The binder covered a largely β-sheet surface of interleukin-18 from the gilthead seabream, Sparus aurata, taking in an exposed strand near the N-terminus and the hydrophobic patch beside it.

Target sequence: MHDISGVTTCFSIKDGDLVDDSFAKSVYQACGLLIRGNNNKFLVLSDENEFKAQTLTGTQPECKFNIQFYNDSTLDGRNGRPVMLYANKANGKKMMVSCNDRHEIVPEEMEQLPAAIGVQRHSAVFYRTEVPFSKSNYMLESSMYQNNFLGFKQEESNHTLSKLVLFPVGKDEVDDRCVINFSQ

Starting sequence of the 64-residue minibinder: SADDRIILESAPSIPVPALFSFLDFLGDRNFARRGGRTTEQIAAELAELYREEFGLEPDIEVVR

Predicted structure:
Amino acid sequence: MHDISGVTTCFSIKDGDLVDDSFAKSVYQACGLLIRGNNNKFLVLSDENEFKAQTLTGTQPECKFNIQFYNDSTLDGRNGRPVMLYANKANGKKMMVSCNDRHEIVPEEMEQLPAAIGVQRHSAVFYRTEVPFSKSNYMLESSMYQNNFLGFKQEESNHTLSKLVLFPVGKDEVDDRCVINFSQ
Amino acid sequence: SADDRIILESAPSIPVPALFSFLDFLGDRNFARRGGRTTEQIAAELAELYREEFGLEPDIEVVR
Repeated sequence: MHDISGVTTCFSIKDGDLVDDSFAKSVYQACGLLIRGNNNKFLVLSDENEFKAQTLTGTQPECKFNIQFYNDSTLDGRNGRPVMLYANKANGKKMMVSCNDRHEIVPEEMEQLPAAIGVQRHSAVFYRTEVPFSKSNYMLESSMYQNNFLGFKQEESNHTLSKLVLFPVGKDEVDDRCVINFSQ
Repeated sequence: SADDRIILESAPSIPVPALFSFLDFLGDRNFARRGGRTTEQIAAELAELYREEFGLEPDIEVVR
């Protein structure tokens, strides 16, 4: 490891006040992060534009992700910082980690992130919470589907790959499949 | 064109959770809403808060 710089944070300076509802876009995002699950598998966006987790080798390059933070003005008792996760595509668009109405994690392409979200639930918003007694480890709860958390499910056809999915997790439980690490 | 930006390169010695807590603190205070400040004043405030929190000199760039 020879990286001499840490995380890059970009602050977009906003004029005036926007009085918006549920989620207001935070003025910052953390860029260039590696996202890792259990068993040394890293999140990547495949050539087929699918989110997969795999072991990185010298011939399989890493995939960097960005995290856009939101302020939570809903105060609905949900725990954690609302975030959106995405990878940049070569064409300048963003590929978001999102969920659909079948509780599946799907890629969603966006040109720009929303400045504010007027509802308490959004397919690309997750609540980031810390795993107790575990530094750099988090769980990401869907804002759309309460008690459903991002996790990695091993693919049956190829055990070296995992698919990014939502797992139902009981209250106050930690599921190892849903433990997510952020690093540089 | 539309917005000025401030780029912060945090020191690699700062653990990601400590950085996330710092960023959460800034976000909770709507740090980058201009509110009568110049972008340079906001950058100076960021530098001061960073020094107070981490005891390190930040690497900050203003982009217009």

Binder residues 4 to 10 paired with the target's backbone from V7 to I13. The binder's first helix laid F20 and L23 across the patch, with D24 and D28 reaching the target's arginines, and the following loop met target K14 and D15. All structures here were computed, and every statement about binding is a prediction from those models, not a measurement.

## Variant 1: D3S, E9D, L46E

D3S, E9D and L46E left a much weaker predicted binder. Binder positions 3 and 9 had little contact before or after, while E46 kept the leucine's contact with target F11 and added a hydrogen bond to Y28. However, the binder's R5 and I7 lost target C10, and its D4 side chain lost I13. A loosened strand may have outweighed the gains.

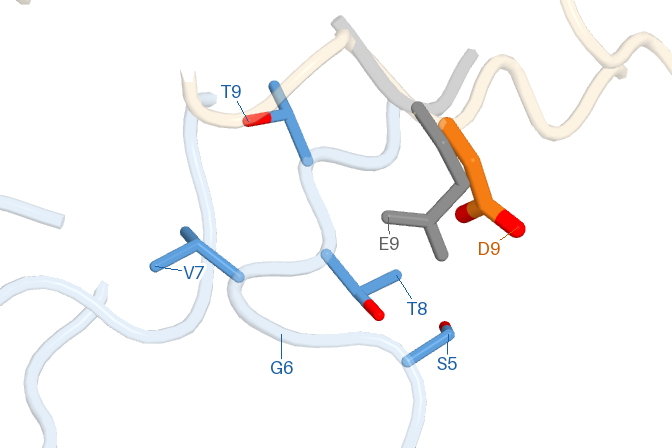
E9D near target V7, T8 and T9, with the old side chain gray, the new one orange and target residues blue. Throughout, dashed lines are the polar contacts of just the one model drawn; the description keeps to bonds found in a majority of the models.

## Variant 2: D3S, E9Q, F20H

Relative to the parent sequence, D3S, E9Q and F20H greatly weakened the predicted association. The variant could not be placed reliably on the target. Binder F20 had sat among target L33, I67, F69, Y138 and F182, a poor environment for polar histidine, so it was the likeliest cause, though not tested alone.

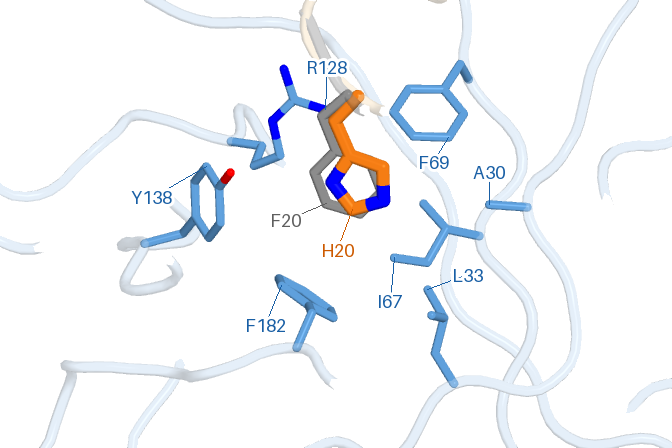
F20H laid onto the parent's pose, among target L33, I67, F69, Y138 and F182.

## Variant 3: G27L, A32T, E45Q

G27L, A32T and E45Q together were predicted to stabilize binding. Binder G27 had only grazed the target, whereas leucine lay against Y28, F69 and R81. T32 kept the backbone bond to target K14 and the contact with I13, trading V27 for F11 and Y28. Position 45 stayed off the interface. Filling space beside the aromatic rings plausibly helped, although the credit could not be divided. This became the parent sequence.

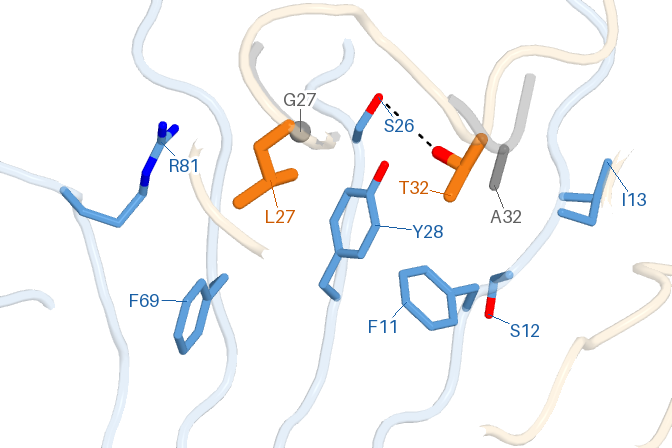
A32T and G27L with target F11, I13, Y28, F69 and R81.

## Variant 4: V16S

With V16S applied, predicted binding was sharply reduced. Binder V16 had nestled against target L33, F182, S183 and Q184, and with serine no dependable pose emerged. This end of the helix apparently needed nonpolar bulk.

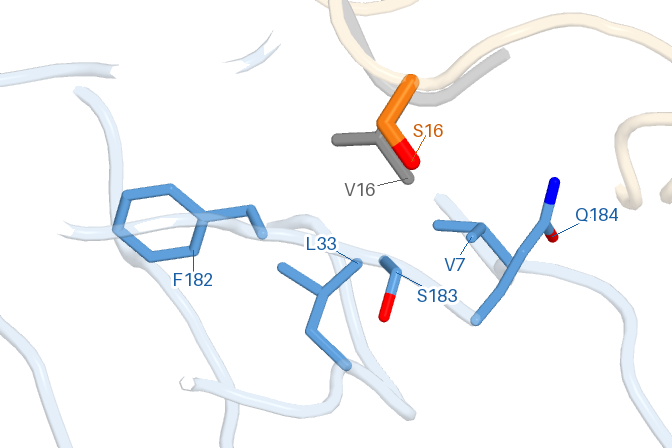
V16S laid onto the parent's pose, beside target L33, F182, S183 and Q184.

## Variant 5: L8T

With L8T in place, modelled binding fell steeply. Binder L8 had paired with the backbone of target T9 and leaned on F11; threonine merely brushed T8. The pose shifted, and binder D4 lost its backbone bond to target I13. Threonine generally suits strands, so the missing leucine side chain probably mattered for seating this one.

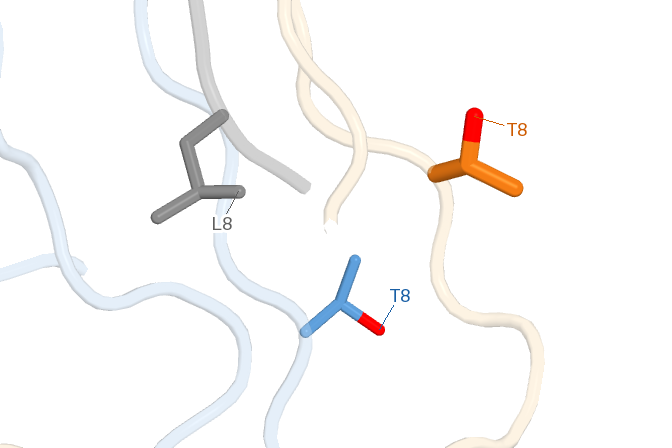
L8T near target T8, with the old binder laid onto the new pose.

## Variant 6: E9A, A11Y, F31M

The E9A, A11Y, F31M variant was predicted to have far lower affinity. Alanine gave up the hydrogen bond that binder E9 made to target T8 in this parent. Y11 reached target I4, and M31 lost the phenylalanine's slight touch on Y28. Next to these sites, binder P12 lost its bond to target Q184 and T32 lost F11 and I13, suggesting that both loops were disturbed.

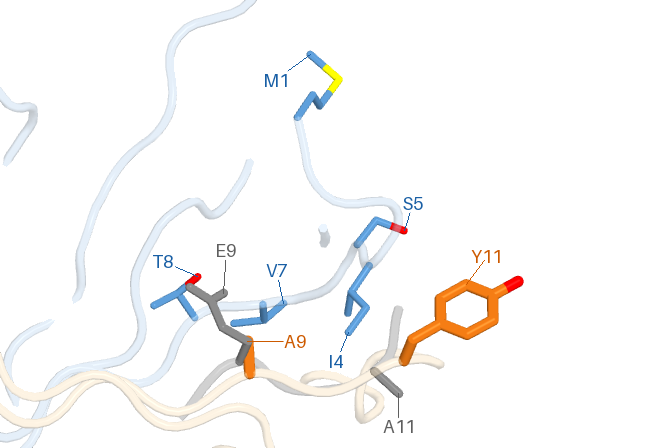
E9A and A11Y near target I4, S5, V7 and T8.

## Variant 7: R5Q

R5Q made a stronger predicted binder. Both side chains rested on target C10, and the only gain was distant, between binder L27 and target Y70, so the contacts did not explain the result. The mutation was carried forward into the parent sequence.

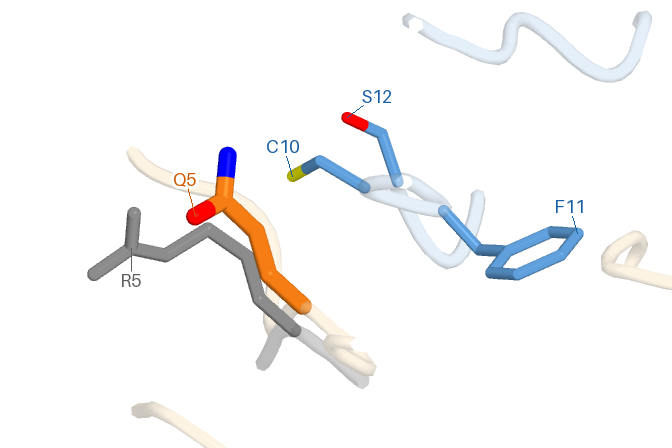
R5Q beside target C10, F11 and S12.

## Variant 8: D3N

Against the new parent, D3N greatly weakened the computed association. Binder D3 had by now formed a salt bridge with target K14, whereas asparagine held no lasting contact. Binder L27 also lost its backbone bonds to target Y28 and N71. Since the two side chains are nearly the same size, the charge was probably what counted.

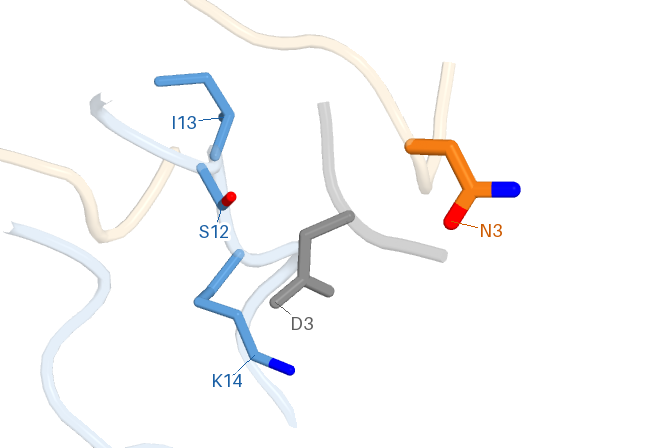
D3N near target S12, I13 and K14.

## Variant 9: E9P

E9P was strongly destabilizing for the modelled complex. Either residue only skimmed target V7 and T8, but binder P12 lost target I4 and Q184, and the D4 side chain lost I13. Proline may have distorted the strand, though the glutamate itself could also matter, since no variant replacing it had done well.

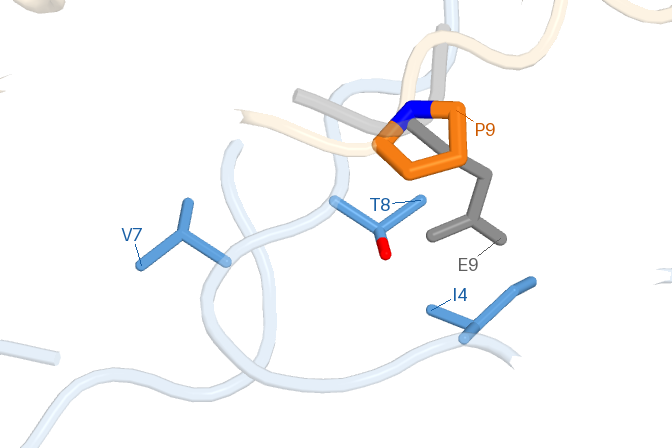
E9P near target I4, V7 and T8.

## Variant 10: A2P

With A2P applied, predicted binding was essentially maintained. Neither residue engaged the target, and binder P12 lost its contact with target I4 at no evident cost. The free N-terminus seemed to tolerate proline, but the parent stayed unchanged.

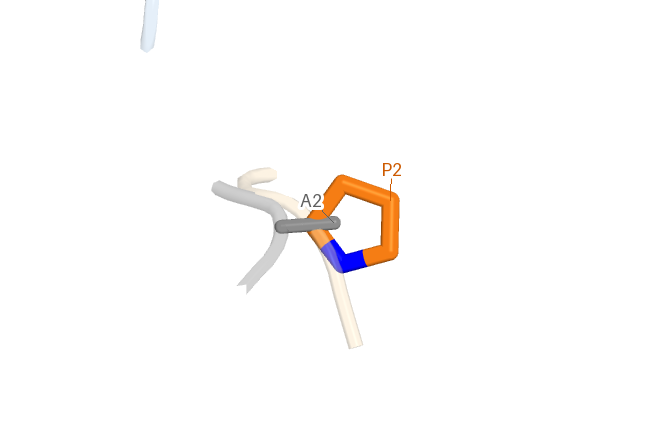
A2P, with no target residue close enough to be drawn.

## Variant 11: Q5R, P17S, F20L

With Q5R, P17S and F20L in place, computed binding dropped a long way. Binder position 5 still touched target C10, and position 17 still touched S136. L20 kept target I67, F69 and Y138 but no longer reached L33 or F182. Leucine probably underfilled the pocket, although the variant also undid the favorable R5Q.

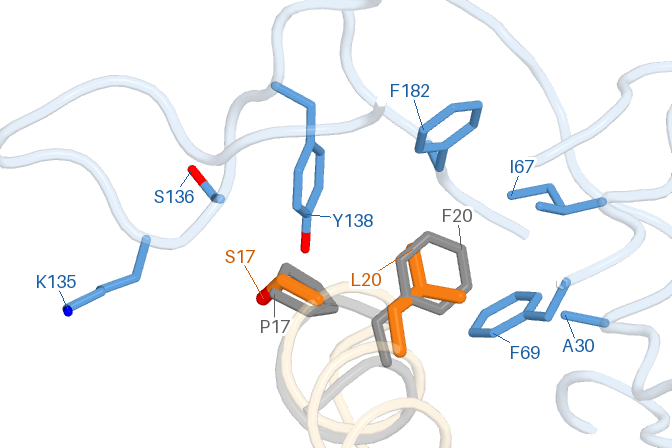
F20L and P17S with target I67, F69, S136, Y138 and F182.

## Variant 12: I7V, E9A, R33E

I7V, E9A and R33E were together predicted to lower affinity greatly. The shorter V7 lost the binder's I7 contact with target C10, and position 9 remained marginal. Binder R33 had lain against target D21, while glutamate only grazed K14 and L18. An acid near that aspartate may have been repelled, but its effect was not isolated.

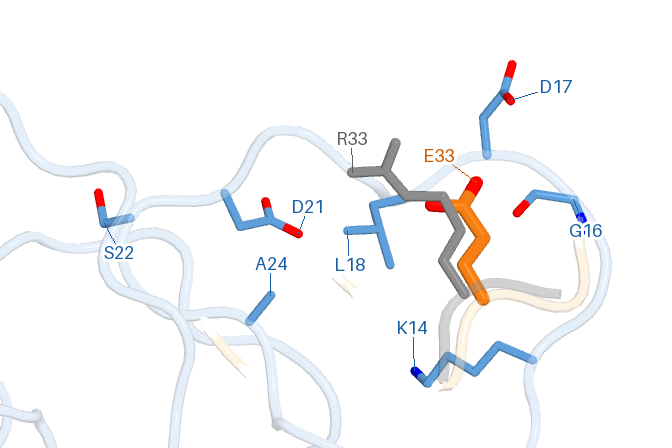
R33E near target K14, D17, L18 and D21.

## Variant 13: A11D

A11D left an about equally good predicted binder and was not kept. Alanine had brushed target Q184, and aspartate brushed G6 as well, consistent with an exposed site. Binder L27 lost its bond to target Y28 and its contact with Y70, a warning against reading much into those particular contacts.

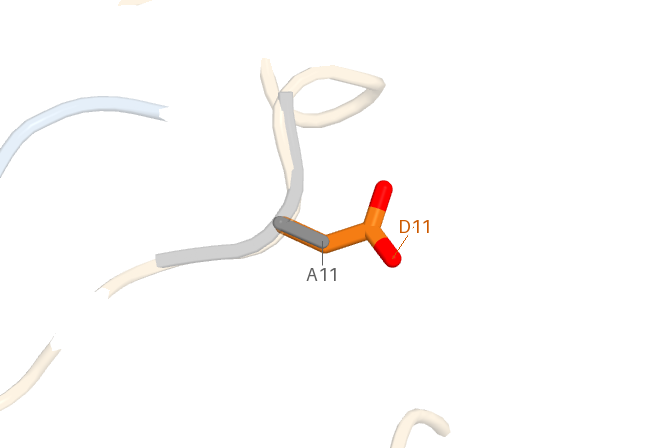
A11D, with no target residue near enough to be drawn.

## Variant 14: L23S

Relative to the parent, L23S severely weakened the predicted association. Binder L23 had spanned target T9, F11, Y28 and F69, and the serine variant found no convincing placement. A small hydroxyl side chain presumably left a cavity at the center of the hydrophobic patch.

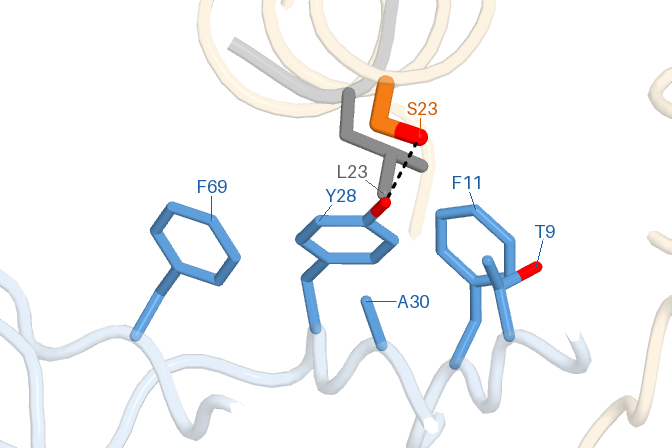
L23S with target T9, F11, Y28, A30 and F69.

## Variant 15: N30G, T32F, R33E

N30G, T32F and R33E were highly destabilizing in the model. In this parent, binder N30 had hydrogen-bonded to target S26 and N71, and T32 to S12, K14 and S26. Glycine and phenylalanine kept none of those bonds, although F32 lay against target F11, I13 and V27. E33 lost the arginine's contact with target D21. The added bulk seemingly could not replace the loop's polar network.

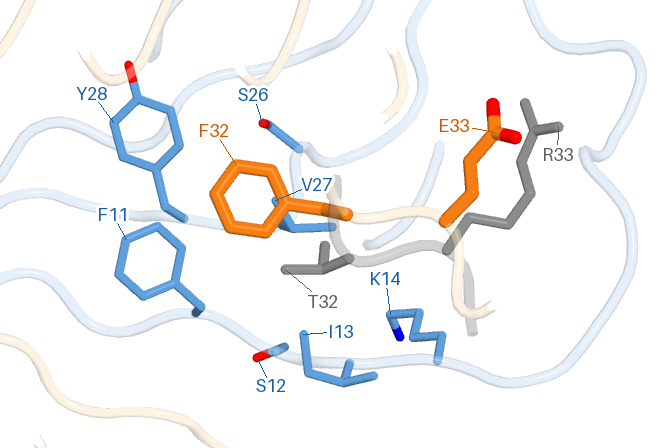
T32F and R33E with target F11, I13, K14, S26 and V27.

## Variant 16: D3S, Q5L, P17H

With D3S, Q5L and P17H applied, predicted binding was reduced. Binder S3 lost the salt bridge to target K14, L5 added S12 to its contact with C10, and H17 touched K135 instead of S136. The decline was milder than with D3N alone, so either the other mutations compensated or the bridge was only part of that story.

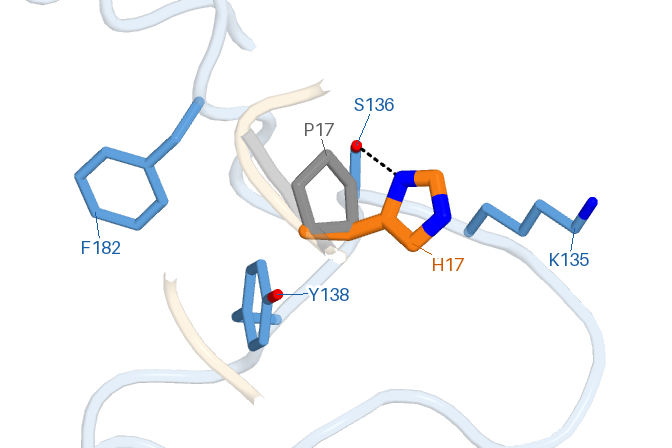
P17H near target K135, S136, Y138 and F182.

## Variant 17: D28Q

With D28Q in place, modelled binding fell. Binder D28 had formed a salt bridge with target R81, whereas glutamine only came close to N71. The simplest reading was that this edge of the helix benefited from a negative charge.

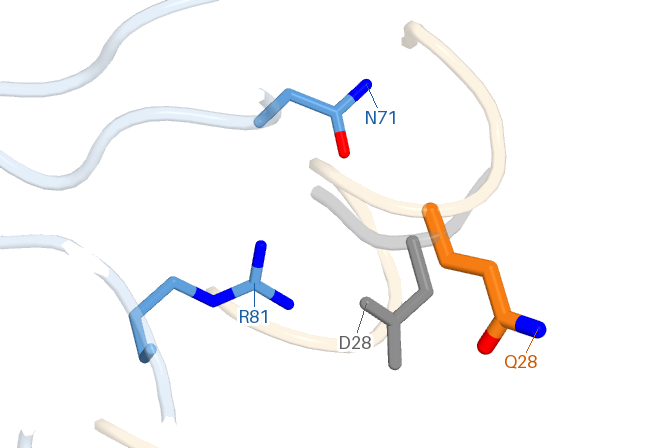
D28Q near target N71 and R81.

## Variant 18: P17T, D24P, I42F

The P17T, D24P, I42F variant was predicted to have much lower affinity, and its pose could not be established. In the parent, binder P17 had touched target S136, I42 had touched I13, and D24 had formed salt bridges with R81 and R128. A mid-helix proline would remove that charge and strain the backbone, making D24P the leading suspect.

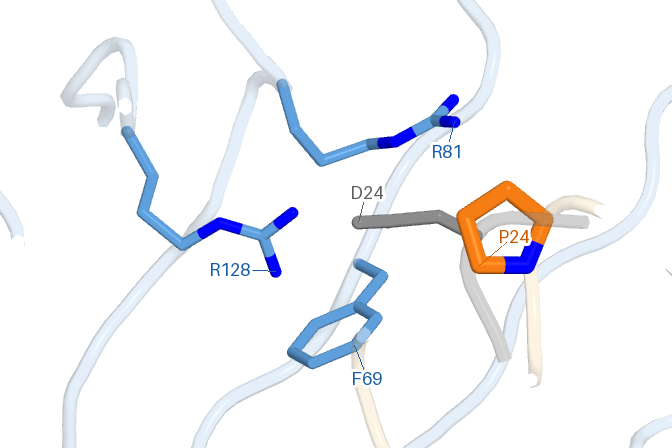
D24P laid onto the parent's pose, near target F69, R81 and R128.

## What the target wanted

The best design was variant 7, carrying R5Q, G27L, A32T and E45Q. It was predicted to bind better than the start, with a confidently modelled interface.

Final sequence: SADDQIILESAPSIPVPALFSFLDFLLDRNFTRRGGRTTEQIAAQLAELYREEFGLEPDIEVVR

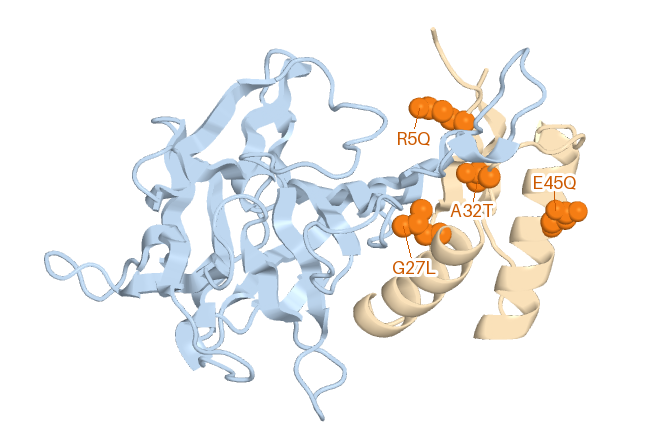
The final complex, with the target pale blue, the binder pale orange and side chains differing from the start as orange spheres.

The predictions favored a binder strand paired with target V7 to I13 and seated by L8, beside a helix presenting hydrophobic V16 and L23. Single mutations supported each of those residues. Combined mutations also pointed to phenylalanine at binder position 20, leucine at 27 against target Y28 and F69, and a small, hydrogen-bonding threonine at 32.

Around that core, the models favored binder acids facing target bases: D3 at K14, D28 at R81 and, less directly tested, D24 at R81 and R128. Glutamine was preferred to arginine at binder position 5, while position 2 accepted proline and position 11 aspartate. The predictions argued against small polar residues in the hydrophobic core, neutralizing those acids, proline at binder position 9 and, more tentatively, proline at 24 or an acid at 33.